The target is an acetyltransferase from Lysinibacillus odysseyi. The site on it brings together a strand, a glycine-rich loop and a helix that offers both packing surfaces and charged side chains.

Target sequence: MKITLMKSKDGFEYIEDGDSKARIIWSQEGNTMVMNGTHVSEELRGQGVGKKLLDEAAAYARENGYKMKAVCPYVADSFEKSSDYNDVKA

Starting design, a 64-residue minibinder: ETRQARINRRARRLMRRLRRAAEKSPGFSDEEYDDIVEGYSYPESDEQVDAFEKVVDEAIAAMQ

Every structure and binding outcome here comes from computation, and none has been measured.

On the binder's first helix, N8, A11, R12 and M15 rest against a patch formed by target P73, Y74, A76 and D77. Binder R16 forms a salt bridge with target E80, and binder R19 with target D77 and E80. The binder's second helix reaches from the same target helix to the glycine-rich loop around G46, and binder S41 and Y42 meet the target strand around T38. Each trial mutates the best binder so far, called the baseline.

## Trial 1: R16V, R19W, E31V, D34N

Once R16V, R19W, E31V and D34N are made, the predicted interaction is severely undermined. Binder positions 16, 19 and 34 give up their salt bridges to target D77, E80 and K81. The new W19 lies against target K81 and V31 against target G46, but packing apparently cannot replace the charge pairs. No single mutation can be blamed.

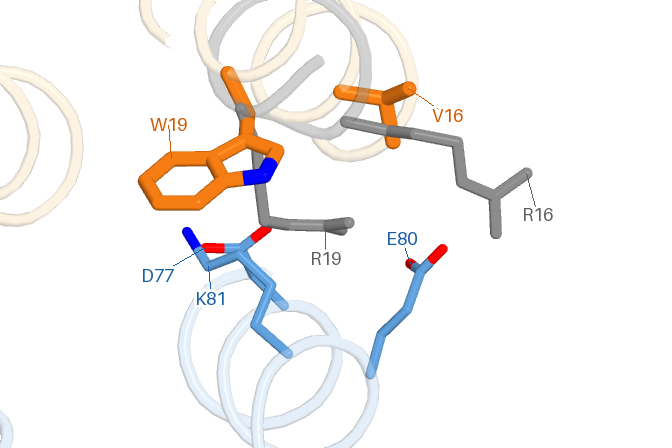
R19W and R16V near target D77, E80 and K81, with old side chains gray, new ones orange and target residues blue. Throughout, dashed lines are the polar contacts of just the one model drawn; the discussion ignores those that don't recur across predictions.

## Trial 2: Y33D

The binder with Y33D is expected to bind far less avidly than the baseline. Y33, on its second helix, hydrogen-bonds to target D77, whereas the variant cannot be placed reliably on the target. Aspartate is probably too short to keep that bond, and its charge may repel D77.

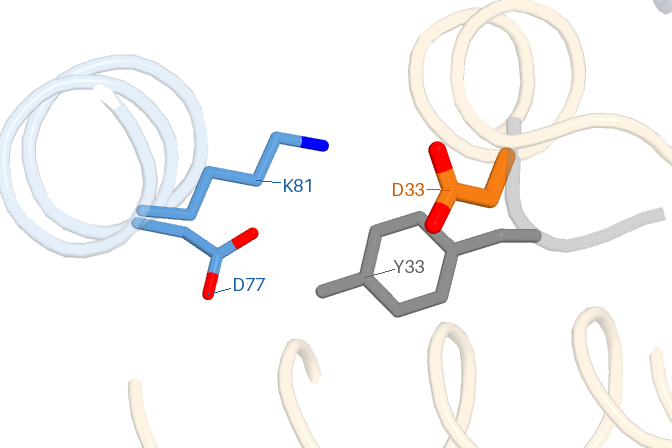
Y33D beside target D77 and K81.

## Trial 3: E38D

E38D sends predicted binding sharply down. Binder E38 packs against target V40 and R45 and hydrogen-bonds to the backbone of G46 and G50. Aspartate retains only the R45 and G46 contacts, and binder S41 loses its backbone bond to target Y74. Since the charge is unchanged, glutamate's extra reach seems to matter.

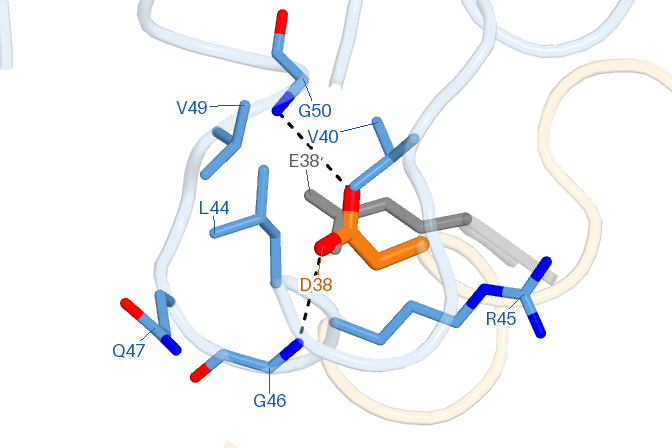
E38D among target V40, R45, G46 and G50.

## Trial 4: N8Q

With N8Q in place, the modelled interaction is weakened. Old and new amides alike extend from the binder's first helix to target P73, and binder Y42 gains a contact with target G37. These contacts do not explain the decline.

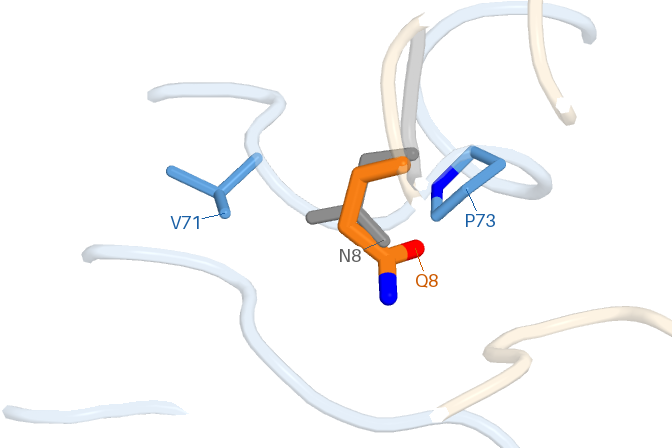
N8Q next to target V71 and P73.

## Trial 5: P43N

The P43N binder is predicted to hold the target much less tightly. In the binder's loop, proline only grazes target P73, while asparagine hydrogen-bonds to the backbone of target N36. Elsewhere, binder E38 gains backbone bonds to target G48 and V49 but leaves V40, and binder M15 and D34 lose packing against target Y74 and G46, respectively. Proline's rigidity may maintain a fit worth more than the added bonds.

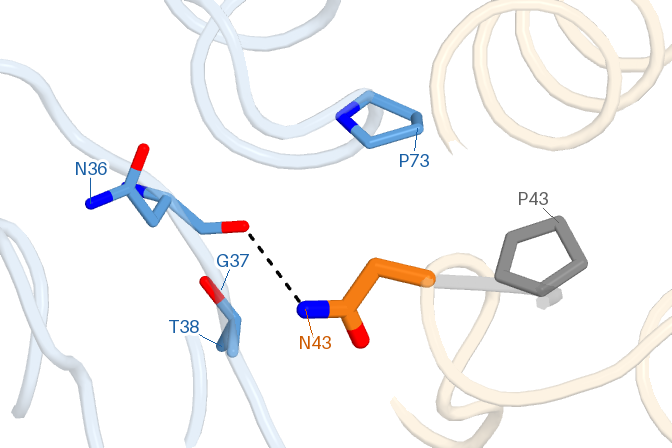
P43N with target N36, G37, T38 and P73.

## Trial 6: R19A

R19A lowers computed binding relative to the baseline. From the binder's first helix, arginine pairs with target D77 and E80 and leans on K81. Alanine makes no lasting contact, and although binder Y33 now touches target K81, this seems too little to offset the lost salt bridges.

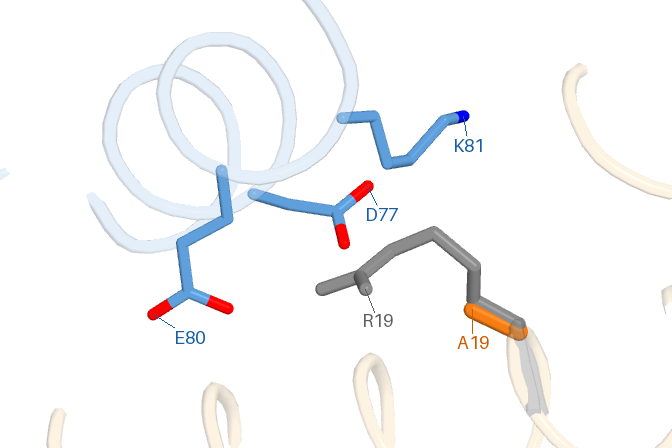
R19A opposite target D77, E80 and K81.

## Trial 7: D34N

Once D34N is made, the predicted interaction is weaker. Binder D34, on the second helix, sits against target G46 and forms a salt bridge with K81, while asparagine merely brushes them. The side chains are nearly the same shape, which points to the negative charge as the useful feature.

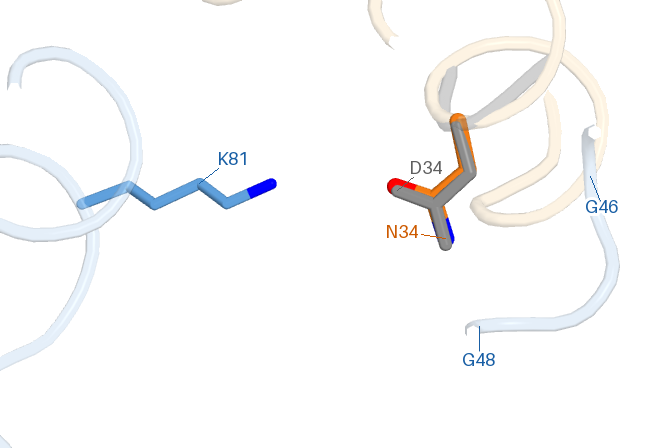
D34N near target G46, G48 and K81.

## Trial 8: R19M

The binder carrying R19M is expected to bind less avidly than the baseline. Methionine is long enough to pack against target E80 and K81, and binder R16 and Y33 add packing nearby, but arginine's salt bridges are gone. Taken with R19A, this suggests that these target acids call for positive charge as well as length.

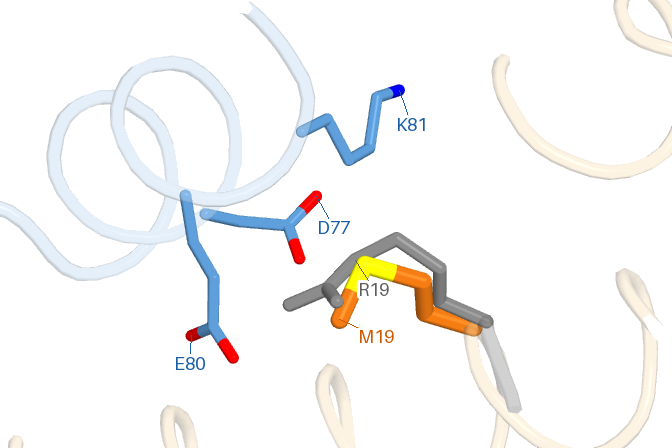
R19M facing target D77, E80 and K81.

## Trial 9: Y33T, D34V, E38D, P43E

Together, Y33T, D34V, E38D and P43E drive predicted binding far down. Binder T33, V34 and E43 find no stable partner, so the earlier links from Y33 to target D77 and from D34 to target K81 vanish. Binder D38 shifts to target G48, V49 and G50, and binder S41 lets go of target T38. E38D was costly alone, so it probably contributes here.

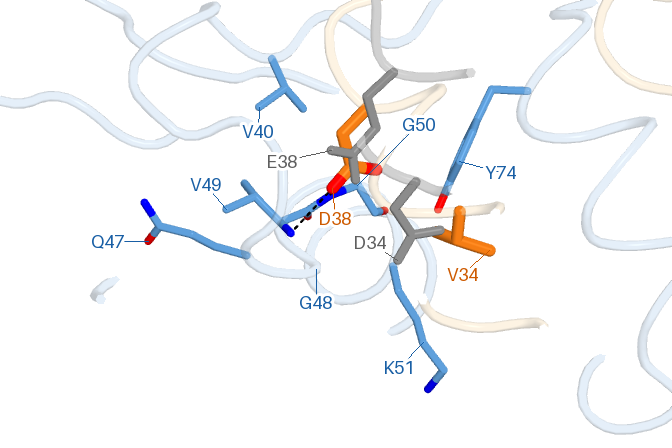
E38D and D34V around target G48, V49, G50 and Y74.

## Trial 10: Y33Q

After Y33Q, the modelled interaction is undermined. Glutamine can donate hydrogen bonds, yet it does not keep tyrosine's bond to target D77. Binder R12 pairs with that acid instead, while binder R19 loses its salt bridge to target E80 and sits near the like-charged K81. Tyrosine may therefore help organize the surrounding charges.

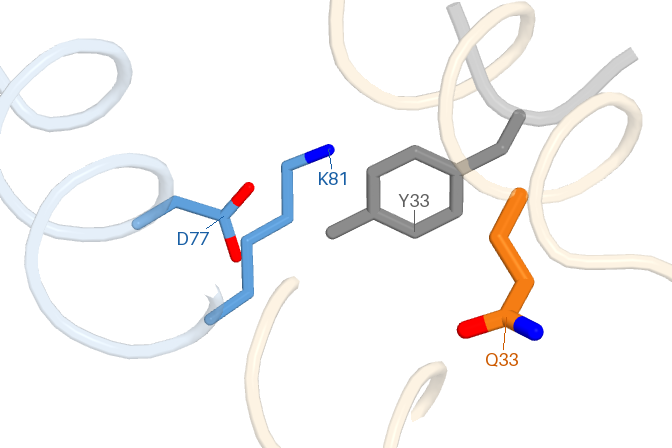
Y33Q alongside target D77 and K81.

## Trial 11: R12Q, R19Y, S41K, P43V

With R12Q, R19Y, S41K and P43V, the binder is predicted to bind far less avidly. No dependable arrangement emerges, so the new contacts are unknown. Replacing binder R19 or P43 was already unfavorable, and lysine may be too large where binder S41 nestles against target T38 and Y74.

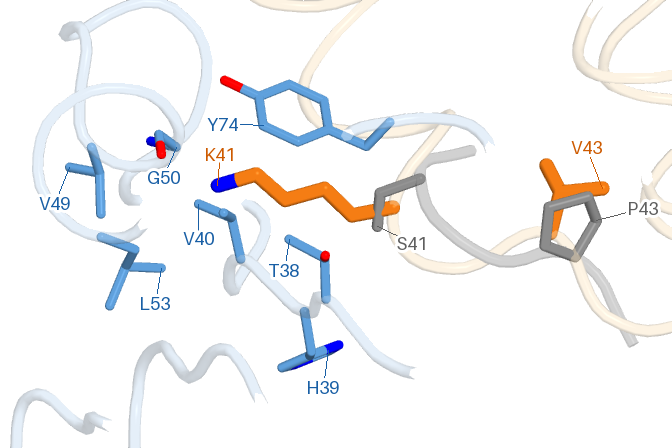
S41K and P43V, laid onto the baseline's pose, near target T38, H39, V40 and Y74.

## Trial 12: R12S, D35S, E38K, S41Q

R12S, D35S, E38K and S41Q bring a steep fall in computed binding. The complex is too uncertain to read contacts from. Charge reversal at binder position 38 is one suspect, because lysine cannot accept hydrogen bonds from the target's backbone as glutamate can, but its effect is not isolated.

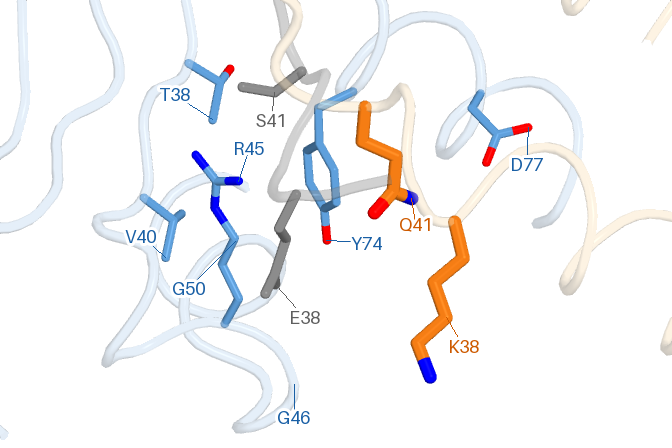
S41Q and E38K with target T38, R45, G46 and Y74.

## Trial 13: Y42S

Once Y42S is made, the predicted interaction is strengthened. Tyrosine in the binder's loop lies against target N36, C72 and P73, and serine trades that packing for a hydrogen bond to the backbone of target T38. A small polar side chain appears to suit this strand better than a bulky ring. Y42S is carried forward into the baseline.

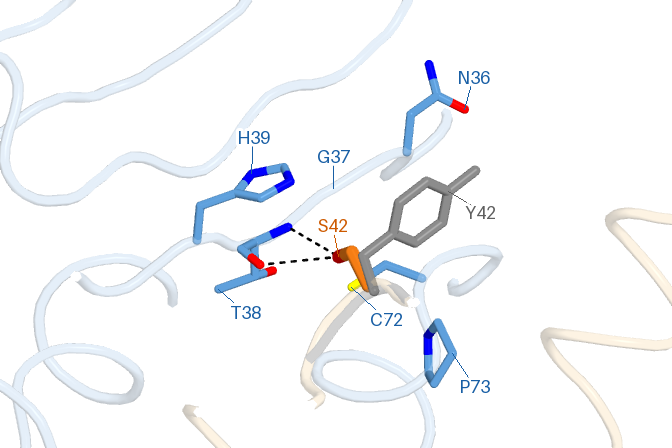
Y42S beside target N36, T38, C72 and P73.

## Trial 14: D35E

The D35E binder is expected to bind about as avidly as the new baseline. Aspartate on its second helix skims target R45 and G46, and the longer glutamate settles against R45 without forming a salt bridge. That contact seems to add little, and the mutation is not kept.

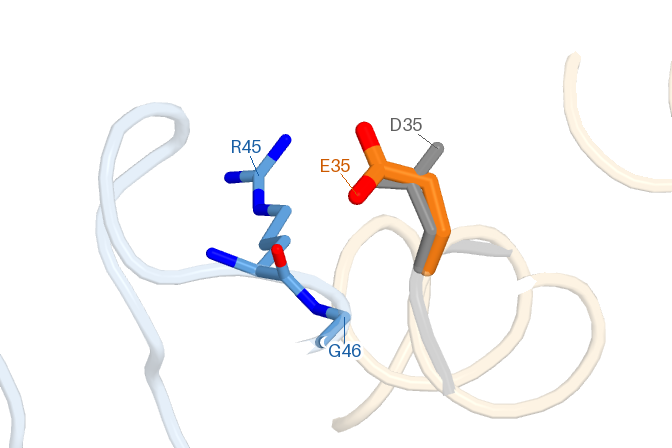
D35E next to target R45 and G46.

## Trial 15: V37M

V37M leaves predicted binding essentially flat. Either side chain on the binder's second helix packs against target Y74, and binder E38 adds a backbone bond to target V49. The ring seems to accept both hydrophobic partners, and the baseline stays as it is.

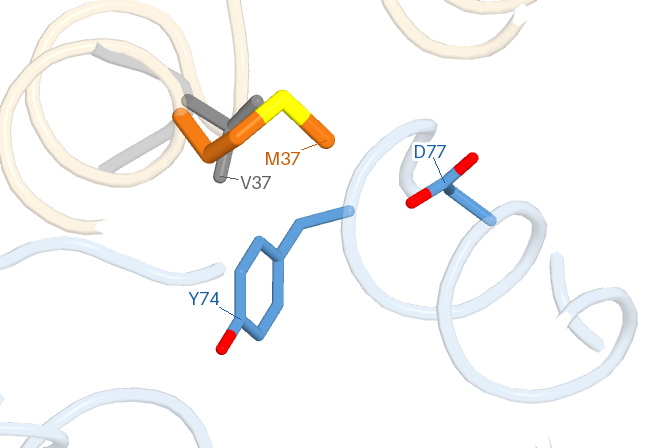
V37M near target Y74 and D77.

## Trial 16: M15Y, R16H, Y33K, D34H

When M15Y, R16H, Y33K and D34H are combined, the modelled interaction is greatly weakened. In the baseline, these positions supply packing on target P73, Y74 and G46, a salt bridge to E80 and a hydrogen bond to D77. The variant has no trustworthy placement, plausibly because so much of that surface changes at once.

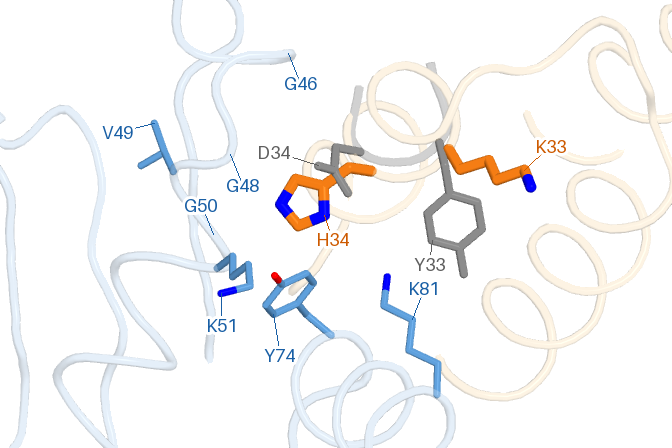
D34H and Y33K among target G46, Y74 and K81.

## Trial 17: N8W, R12V, E38Y, S42H

A binder bearing N8W, R12V, E38Y and S42H is predicted to bind much more weakly. In the baseline, binder N8, E38 and S42 all hydrogen-bond to target backbone, with N8 reaching V71, while binder R12 rests on target P73 and A76. Bulky rings may not fit where those bonds form, though the variant's position is too doubtful to confirm this.

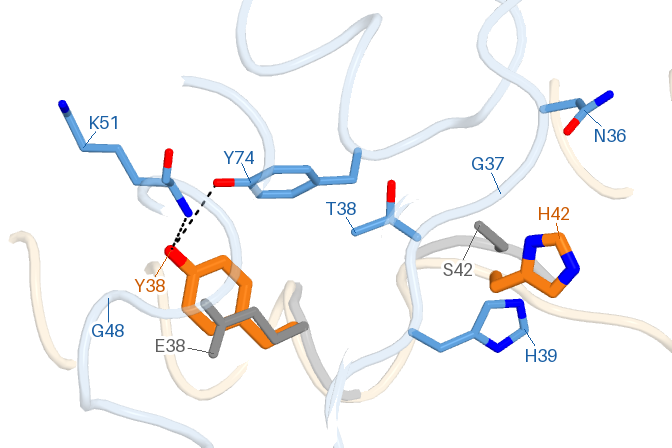
E38Y and S42H with target N36, T38, G48 and Y74.

## Trial 18: R12L, D34E, D35E, S41A

R12L, D34E, D35E and S41A raise predicted binding above the baseline. Binder L12 packs against target A76 and D77, where arginine touched P73 and A76. Binder D34 only contacts target G46 in this baseline, whereas E34 hydrogen-bonds to target Y74 and forms a salt bridge with K81. Binder E35 meets target R45, and binder Y33 gains packing on target K81. Binder A41 gives up serine's bond to target T38 but keeps its packing and its backbone bond to target Y74.

The longer acid at position 34 is a plausible contributor, but no variant isolates it, and D35E alone made little difference. All four mutations join the baseline.

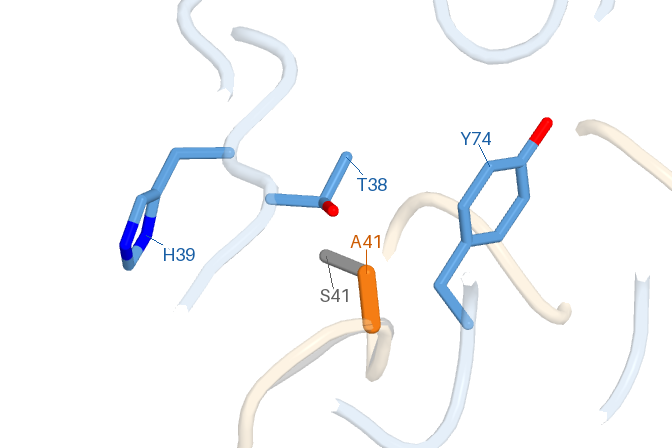
S41A beside target T38, H39 and Y74.

## Trial 19: S29T, E32D, E35A, G39A

Once S29T, E32D, E35A and G39A are made, the predicted interaction is roughly preserved. Binder positions 29 and 32 have no persistent target contact before or after. Binder A35 largely withdraws from target R45 as binder A39 comes to rest on it, so these changes may cancel or simply matter little. None is kept.

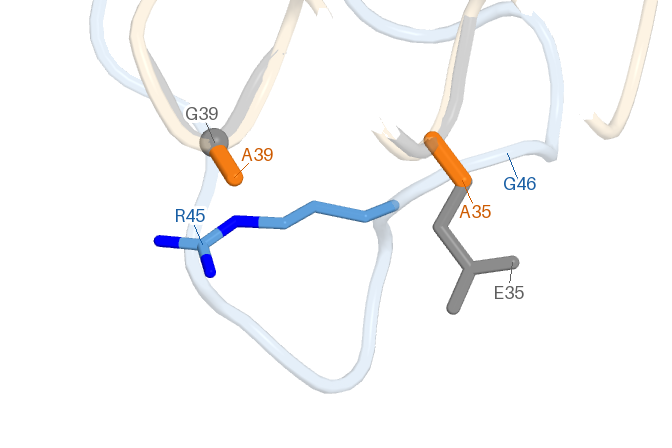
E35A and G39A near target R45 and G46.

## What the target favors

The best design is the one from trial 18, carrying R12L, D34E, D35E, S41A and Y42S. It is predicted to bind far better than the starting design.

Final sequence: ETRQARINRRALRLMRRLRRAAEKSPGFSDEEYEEIVEGYASPESDEQVDAFEKVVDEAIAAMQ

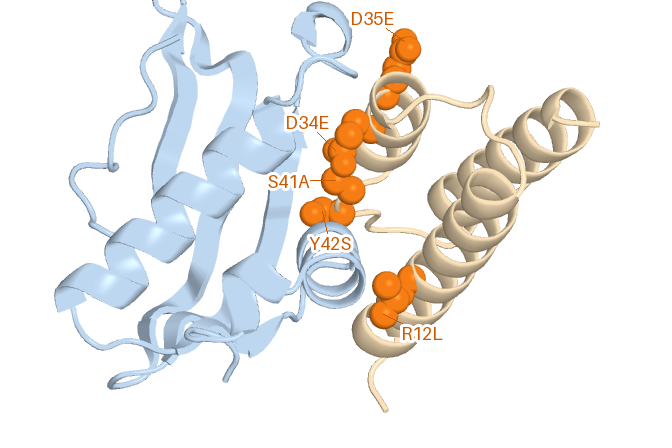
The final complex, with the target pale blue, the binder pale orange and side chains that differ from the start as orange spheres.

Along the target helix, the predictions favor matched charges: binder R16 and R19 facing the acidic patch of target D77 and E80, and an acid at binder position 34 within reach of target K81. Binder Y33 supplies a hydrogen bond to target D77. Nearby, nonpolar side chains at binder positions 11, 12, 15 and 37 cover the surface around target P73 and Y74, with valine or methionine acceptable at 37. Binder position 8 does better with asparagine than glutamine.

At the target's loop and strand, the predictions favor side chains that fit its backbone. On the binder, that means a full-length glutamate at 38, serine at 42, proline at 43 and probably a small residue at 41. Binder positions 29, 32, 35 and 39 tolerate the modest changes tried.

The changes to avoid are shortening binder E38, neutralizing position 19 or 34, and replacing Y33 or P43. Large side chains at 41 also look risky, though they appear only alongside other mutations. An added contact is worth pursuing only when the rest of the predicted interface holds.